# Fitting an antibody to the thioesterase YigI

How does an antibody cover a greasy patch while accommodating the charges around it? This site on YigI, a medium/long-chain acyl-CoA thioesterase from Alphaproteobacteria, mixes exposed leucine and valine with glutamates, histidines and a lysine-bearing loop.

Target sequence: MSLVKHEKLSPFVEFLGVEIVHQGDDRVATLLPPQTVLQNRKGDIHGGVLATLLDTTLGMAARGGMEEQAASSTLSLTVNYLSPARGELLCNARCVRRGRSIRFVEGQVTDNRGEVVATAIATFKVFATNNKSADRPRSGLVE

Starting antibody variable domains: VH: QVQLVQSGAEVRKPGASVKVSCKASGDSYIRYAYSWVRQAPGQGLEWMGSILPFFGIKAYAQKFQGRVTITADESTSTAYMELSSLRSEDTAIYYCARAELSSLAMDSWGKGTLVTVSS VL: DIQMTQSPSTLSASIGDRVTITCRASEGIKDRLAWYQQKPGKAPKLLIYKASSLQSGAPSRFSGSGSGTDFTLTISSLQPDDFATYYCQQSDSYPYTFGGGTKLEIK

The two are predicted to dock like this:
């Protein structure tokens, strides 16, 4: 088993306050602490926040087992909003199919009442980006 | 408020297996990580692995991969750690501990289970 | 694996002293660090989580600081009850490694 360092989150995801609980080869779990700024006046968390949490978590699962520098792009994300979400959110995702360049992932969000408030399926294009600096010289390297 | 009650001391010969239990008393079982940490005599603390029952996720230190199995029984609020192919170096106190998911800091610890491996 | 280097390994101090113990990670771990106290024959006890947050029930004379790679546990005025070994632990990447410990001896 290859141990994976918890990855660095993008600025927007960090702004939302998403935290990584577990990142492994095929499963990822994240947590979003309760924050008033993310709620409507009834205390329900905005659906866009749920979608962002899912997109981030599913994307990490899509890159599971790949090298630290791997990248991905969301091709599709379908979210089913099952009920109003409240409080601390827990999200988990699993890569269900590993194509050569396309990854199929699924996940769900559970709120502080233990209710599944959203589910998602998604596809991601993955890139082995070890070629990010292949053109650059390393001590005496070309180009 | 939560108590982690571990099974009693064990003696084993090299090559055998041992299974240690850890029962959580109190309510909040499902939203925590449960970890196994060992301490050989006179030595420091070593994380072995964790189980996250809510997610059905297990993680193991690579050093123990293939020898350690961590399981949980939600109906009894009990976690288990089984270590196989025991060696004399596995003589240690084995602790279970509970951590909140947001910090992964172990805020509750069992009293430990001494496992002695000797010929 | 992320190495956690604690110093000093042993520290002698007098009651009333201000004591600092350091912990350095071999890679950045953000604030994902905890401090534990362990007395002989006992299980470890959590003092500090997320680098600087005091655990409920821990004495207020304990404080933690740092982020990234360099972290400090401070005891503002040493008490007899503080004789123990102190461990840091990171939870940023598996395996969740502990430091080697600092044994605090009271003169």
């Amino acid at each position: 088993m290859s141990l994976v360092k918890h990855e660095k989150l993008s600025p927007f995801v960090e702004f939302l306050g998403v935290e990584i609980v577990h990142q492994g080869d095929d499963r990822v779990a994240t947590l979003l602490p309760p924050q008033t700024v993310l709620q409507n006046r009834k205390g329900d968390i905005h659906g866009g926040v749920l979608a962002t949490l899912l997109d981030t978590t599913l994307g990490m699962a899509a890159r599971g087992g790949m090298e630290e520098q791997a990248a991905s792009s969301t091709l599709s994300l379908t979210v089913n909003y099952l009920s109003p979400a409240r409080g601390e959110l827990l999200c988990n995702a699993r890569c269900v199919r590993r194509g050569r360049s396309i990854r199929f992932v699924e996940g769900q969000v559970t709120d502080n009442r233990g209710e599944v408030v959203a589910t998602a399926i998604a596809t991601f294009k993955v890139f082995a980006t070890n070629n990010k600096s292949a053109d650059r010289p390393r001590s005496g390297l070309v180009e | 408020q939560v108590q982690l009650v571990q099974s009693g001391a064990e003696v084993r010969k090299p090559g055998a297996s041992v299974k240690v239990s850890c029962k959580a008393s109190g309510d909040s079982y499902i939203r925590y990580a449960y970890s196994w940490v060992r301490q050989a005599p006179g030595q420091g603390l070593e994380w072995m692995g964790s189980i996250l029952p809510f997610f059905g996720i297990k993680a193991y230190a690579q050093k123990f991969q293939g020898r350690v199995t961590i399981t949980a029984d939600e109906s009894t609020s009990t976690a288990y750690m089984e270590l196989s192919s025991l060696r004399s170096e596995d003589t240690a106190i084995y602790y279970c501990a509970r951590a909140e998911l947001s910090s992964l800091a172990m805020d509750s610890w069992g009293k430990g289970t001494l496992v002695t491996v000797s010929s | 694996d992320i190495q956690m280097t604690q110093s000093p390994s042993t520290l002698s101090a007098s009651i009333g002293d201000r004591v600092t113990i350091t912990c350095r990670a071999s890679e950045g771990i953000k604030d994902r660090l905890a401090w534990y106290q362990q007395k002989p024959g006992k299980a470890p006890k959590l003092l500090i989580y997320k680098a600087s947050s005091l655990q409920s029930g821990a004495p207020s004379r304990f404080s933690g600081s740092g982020s990234g790679t360099d972290f400090t546990l401070t005891i503002s005025s040493l008490q007899p009850d503080d004789f123990a070994t102190y461990y840091c632990q990171q939870s940023d990447s598996y395996p969740y490694t502990f430091g080697g410990g600092t044994k605090l001896e009271i003169k």

All structures and binding changes here are computed, not measured. Numbering is sequential along each chain rather than by an antibody scheme. Each mutant is built on and compared with the best design so far, called the reference.

## Heavy-chain Phe54→Trp and Gly56→Ala

Is binding enhanced by this pair? No, it is predicted to diminish. Trp54 gains a hydrogen bond to target Thr110 and reaches Gly114, but gives up phenylalanine's packing against Leu90. Ala56 loses glycine's backbone hydrogen bond to target Arg27. Either loss could be responsible.

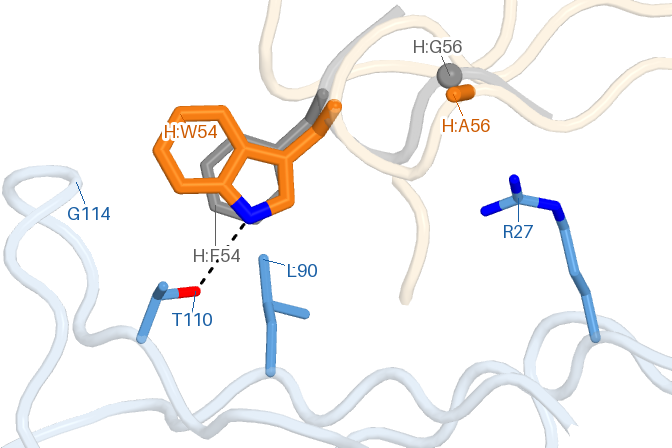
Heavy-chain Phe54→Trp and Gly56→Ala (old side chains gray, new orange) with target Arg27, Leu90, Thr110 and Gly114 (blue). These views use one predicted model apiece and draw its polar contacts as dashes; a bond that most other predictions lack is treated as absent in the text.

## Heavy-chain Leu52→Asp and light-chain Asp92→Gly

Should this combination be avoided? Yes, predicted binding drops. Leu52 only grazes the target, whereas Asp52 forms a salt bridge with its Arg27. However, the antibody sits differently, and light-chain residue 92 switches its backbone hydrogen bonding from target His6 to Asp25.

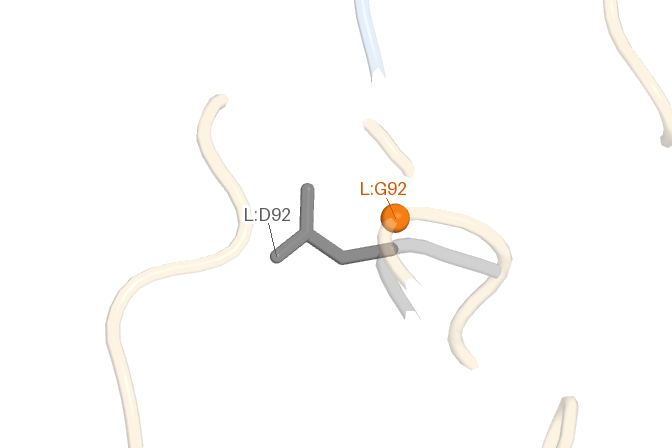
Light-chain Asp92→Gly, with the old binder laid onto the new pose.

## Light-chain Tyr94→Phe

Does this mutant bind better or worse than the reference? Worse, by prediction. The ring still rests against target His22, but the hydrogen bond to it disappears, as does packing on target Leu3. Tyrosine's hydroxyl probably helps anchor the ring.

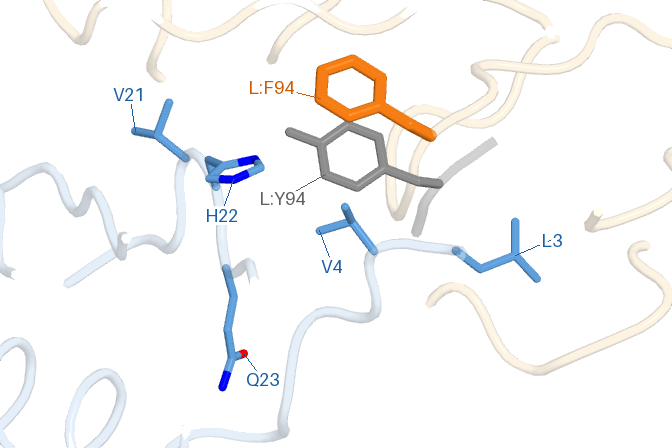
Light-chain Tyr94→Phe near target Leu3 and His22.

## Heavy-chain Leu101→Arg

What is this replacement's predicted effect on binding? Strongly negative. Leucine lies against target Val21 and Leu90, and the mutant cannot be placed reliably. Burying a charge on that hydrophobic patch is probably costly.

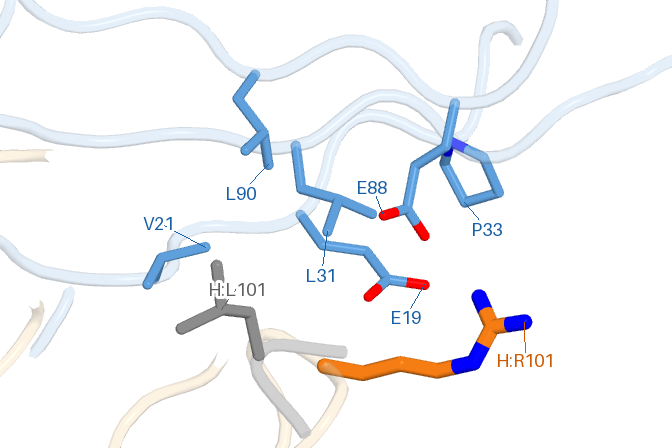
Heavy-chain Leu101→Arg near target Val21, Leu31 and Leu90.

## Light-chain Pro95→Glu

Would glutamate here hurt the antibody's grip? Yes, modelled binding weakens greatly, leaving no dependable pose. Proline only brushes target Leu3, so its value may lie in shaping its own loop.

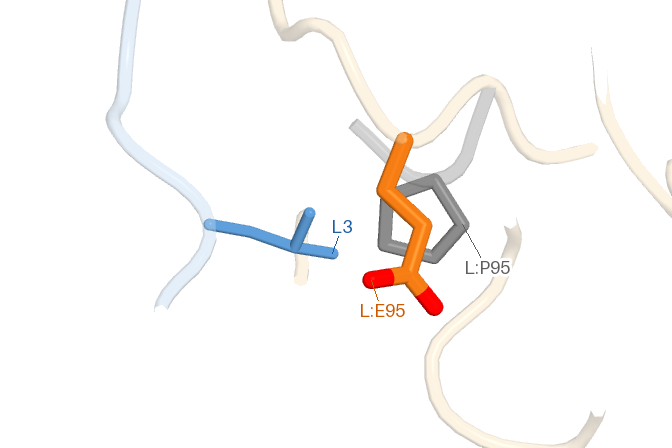
Light-chain Pro95→Glu laid onto the earlier pose, near target Leu3.

## Heavy-chain Leu101→Met and light-chain Pro95→Ile

Do these replacements enhance binding? No, predicted binding is greatly diminished. Leucine's packing on target Val21 and Leu90 and proline's backbone constraint are both at stake. This mutant has no reliable pose and cannot separate the two.

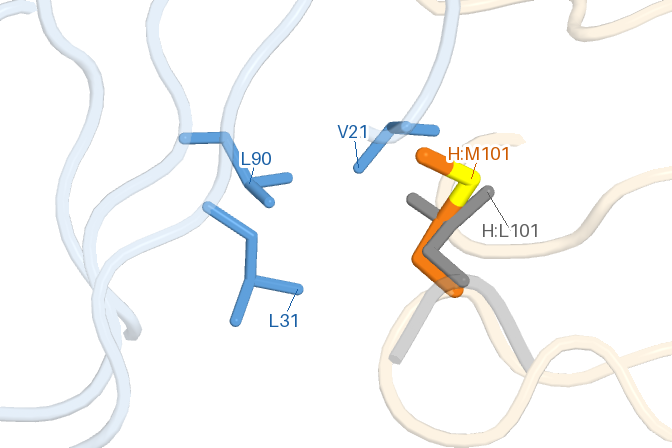
Heavy-chain Leu101→Met laid onto the earlier pose, near target Val21, Leu31 and Leu90.

## Heavy-chain Leu101→Met

Should methionine be avoided on its own? Yes, predicted binding drops. It keeps target Leu90 but cedes Val21 to heavy-chain Leu104, while other contacts lapse, including heavy-chain Phe54 on target Leu90. Branched leucine seems to fit better. The milder loss suggests that light-chain Pro95→Ile adds to the preceding decline.

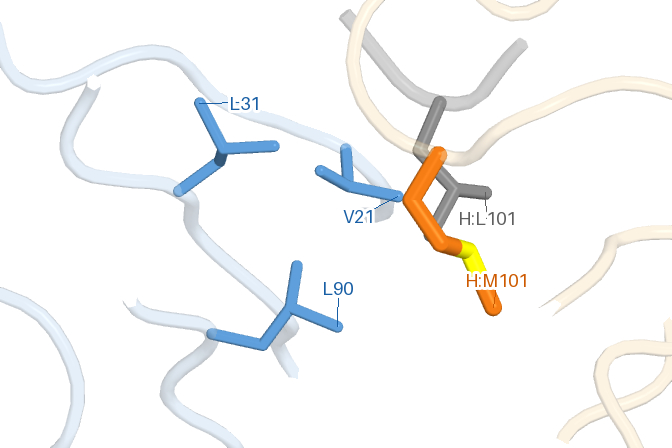
Heavy-chain Leu101→Met with target Val21, Leu31 and Leu90.

## Light-chain Pro95→Ser

Is binding better or worse with serine? Far worse in the model, which finds no convincing pose. Proline's faint contact with target Leu3 hardly explains this. Since small, neutral serine fares like glutamate, lost backbone rigidity is the likelier cause.

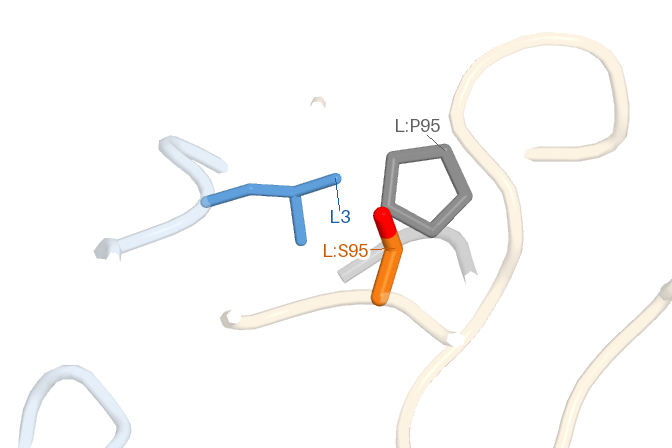
Light-chain Pro95→Ser laid onto the earlier pose, near target Leu3.

## Light-chain Tyr96→Phe

What is the effect of removing this hydroxyl? Neutral, by prediction. Tyrosine only skims target His6 and Val21, and phenylalanine makes no lasting contact. Heavy-chain Arg31 also slips off target Leu90 at no evident cost. The starting design remains the reference.

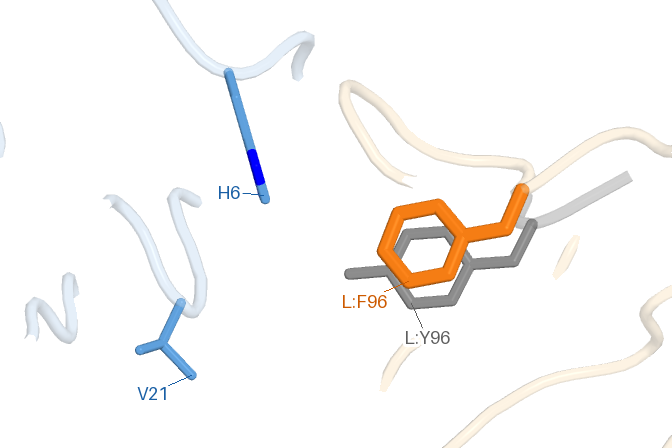
Light-chain Tyr96→Phe near target His6 and Val21.

## Heavy-chain Ser28→Asn and light-chain Arg32→Lys

Would this pair weaken the grip? No, it is predicted to improve it, and the mutant becomes the reference. Light-chain residue 32 trades a hydrogen bond to target His6 for a salt bridge with target Glu19. Heavy-chain residue 28 makes no consistent contact either way. The charge pairing is a plausible cause, but neither replacement is tested alone.

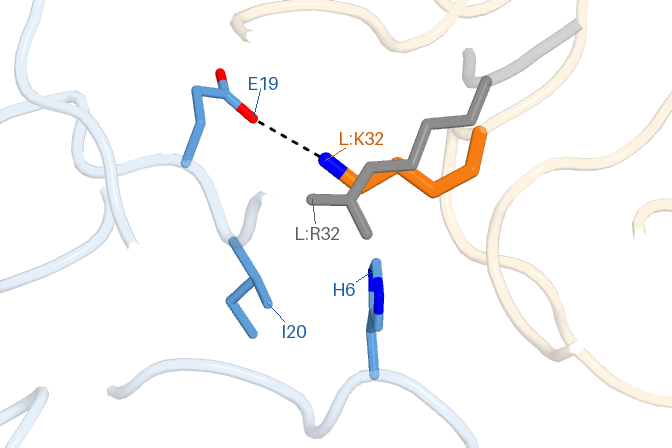
Light-chain Arg32→Lys with target His6, Glu19 and Ile20.

## Heavy-chain Ile57→His and light-chain Tyr96→Leu

Is binding enhanced in this mutant? No, it is predicted to fall sharply, and the pose is uncertain. Ile57 normally lies against target His22, where a polar ring may fit poorly. Tyr96 hardly meets the target, though its ring could support neighbouring antibody loops.

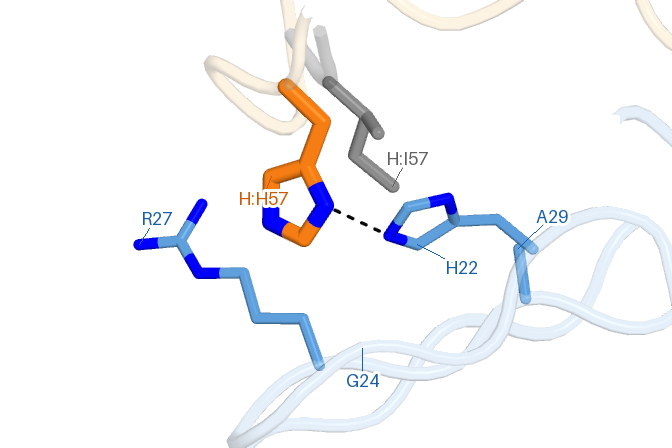
Heavy-chain Ile57→His near target His22 and Arg27.

## Heavy-chain Arg31→Lys and light-chain Tyr94→Pro

Should this pair be avoided? Yes, computed binding drops steeply, with no trustworthy pose. Arg31 pairs with target Glu88 and hydrogen-bonds to the backbone of target Asp111, a double role lysine may struggle to fill. Proline, meanwhile, removes the phenol that holds target His22. Either could dominate.

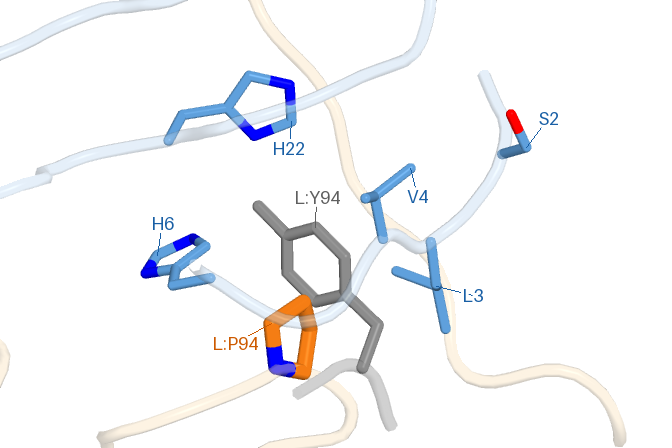
Light-chain Tyr94→Pro near target Leu3 and His22.

## Light-chain Asp92→Asn and Ser93→Ala

Does this mutant bind better or worse than the reference? Better, by prediction, so both replacements carry forward. Asn92 keeps the backbone-to-backbone hydrogen bond with target His6 but loses the salt bridge that aspartate makes with target Lys5 in the reference. Ala93 leans on that lysine, as serine does. These contacts do not explain the gain.

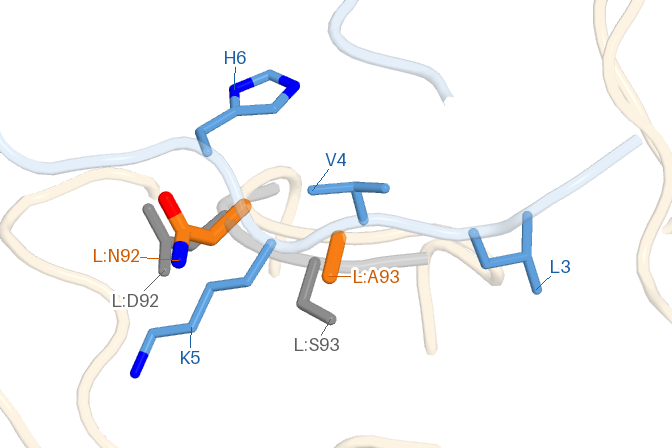
Light-chain Asp92→Asn and Ser93→Ala beside target Lys5 and His6.

## Light-chain Lys30→Gln

What is glutamine's predicted effect? Positive, and this mutant becomes the reference. Lysine hydrogen-bonds to the target backbone at His6 and Glu7. Glutamine keeps the His6 bond and settles against target Lys8, while light-chain Lys32 gains packing on target His6. A neutral amide may be more welcome than another positive charge beside this loop's lysines.

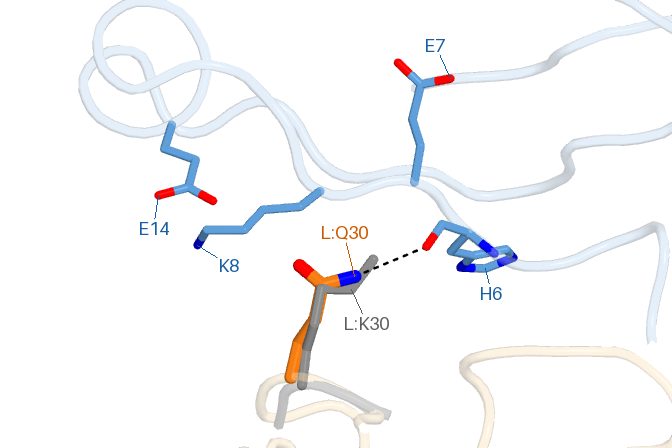
Light-chain Lys30→Gln with target His6, Glu7 and Lys8.

## Heavy-chain Ser102→Arg and light-chain Ser91→Ile

Would these larger side chains hurt the grip? No, binding is expected to hold steady, and the reference stays. Arg102 keeps serine's contact with target Leu31, adding packing on Pro33 and a salt bridge with Glu88. Light-chain residue 91 still just grazes target His6. The cost of stripping water from the charges may offset the added contacts.

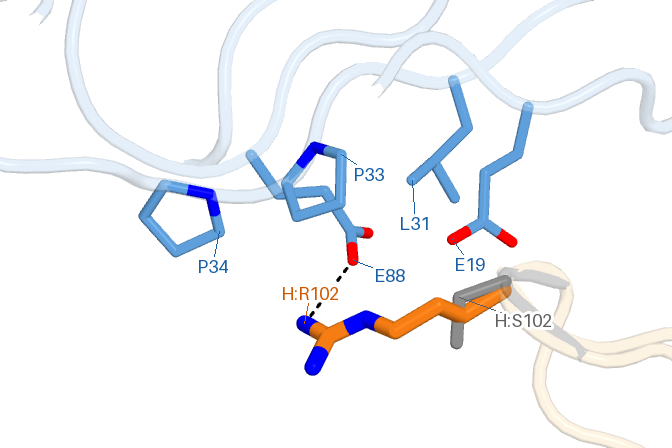
Heavy-chain Ser102→Arg with target Leu31, Pro33 and Glu88.

## Heavy-chain Phe54→Met and light-chain Tyr94→Leu

Does replacing these rings enhance binding? No, predicted binding is diminished. Met54 holds target Leu90 but loses Thr110. Leu94 makes only glancing contacts, without tyrosine's hydrogen bond to target His22. Both losses could contribute.

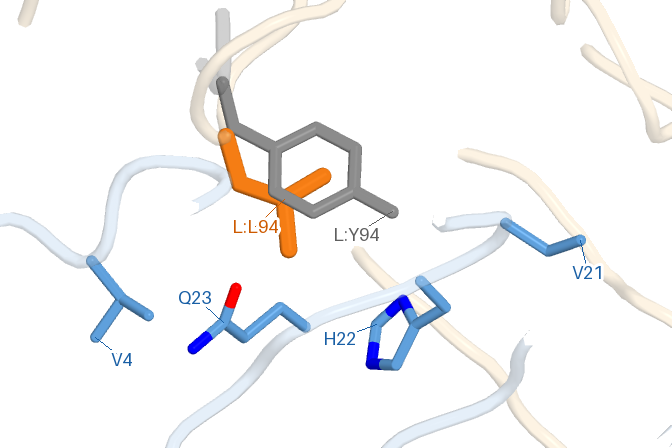
Light-chain Tyr94→Leu near target Val4 and His22.

## Heavy-chain Ile57→Asn and Leu104→Phe

Should these replacements be avoided? Yes, together they sharply reduce predicted binding. Asn57 still meets target His22, and Phe104 presses on target Val21, which leucine only brushes. But the antibody shifts: heavy-chain Phe54 leaves target Leu90, and light-chain Gln30 leaves target His6 and Lys8. A new hydrogen bond from heavy-chain Gln62 to the target's Met1 backbone apparently cannot compensate.

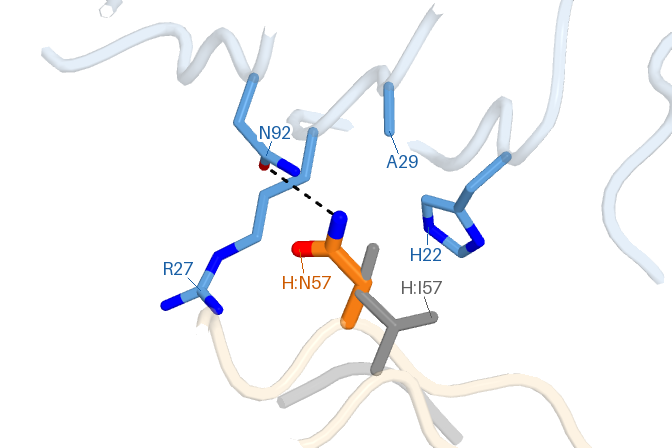
Heavy-chain Ile57→Asn near target His22 and Arg27.

## The resulting design

The best design carries heavy-chain Ser28→Asn with light-chain Lys30→Gln, Arg32→Lys, Asp92→Asn and Ser93→Ala. Its predicted binding is far better than the starting antibody's, and its interface is modelled confidently.

Final sequence: VH: QVQLVQSGAEVRKPGASVKVSCKASGDNYIRYAYSWVRQAPGQGLEWMGSILPFFGIKAYAQKFQGRVTITADESTSTAYMELSSLRSEDTAIYYCARAELSSLAMDSWGKGTLVTVSS VL: DIQMTQSPSTLSASIGDRVTITCRASEGIQDKLAWYQQKPGKAPKLLIYKASSLQSGAPSRFSGSGSGTDFTLTISSLQPDDFATYYCQQSNAYPYTFGGGTKLEIK

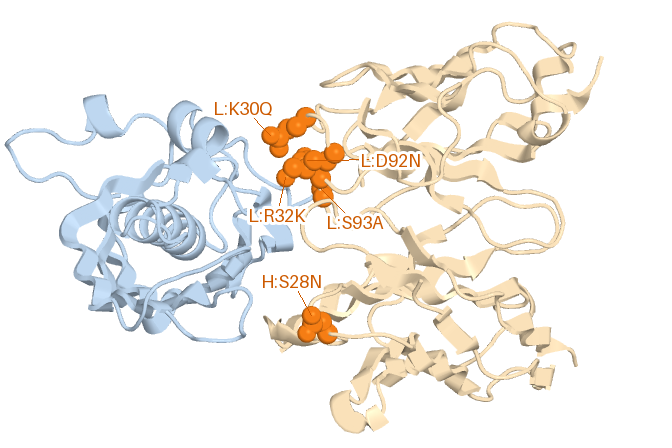
The final complex, with the target pale blue, the antibody pale orange and changed side chains as orange spheres.

## What YigI wants from a binder

On the heavy chain, the predictions favor a closely fitted hydrophobic centre: branched Leu101 on target Val21 and Leu90, aromatic Phe54 and Phe55 around that same leucine, and Ile57 against target His22. Heavy-chain Arg31 supplies a positive charge for target Glu88, and the backbone at Gly56 bonds to target Arg27.

On the light chain, they favor Tyr94, with its hydroxyl, against target His22, and neutral Gln30, Asn92 and Ala93 along the target's Lys5–Lys8 loop. Light-chain Glu27 and Lys50 pair with target Lys5 and Glu19, respectively. Light-chain Lys32 ends up hydrogen-bonded to target His6, so its earlier salt bridge may be dispensable.

The predictions argue against replacing light-chain Pro95, putting arginine or methionine at heavy-chain position 101, or gaining a local contact at the price of the established pose.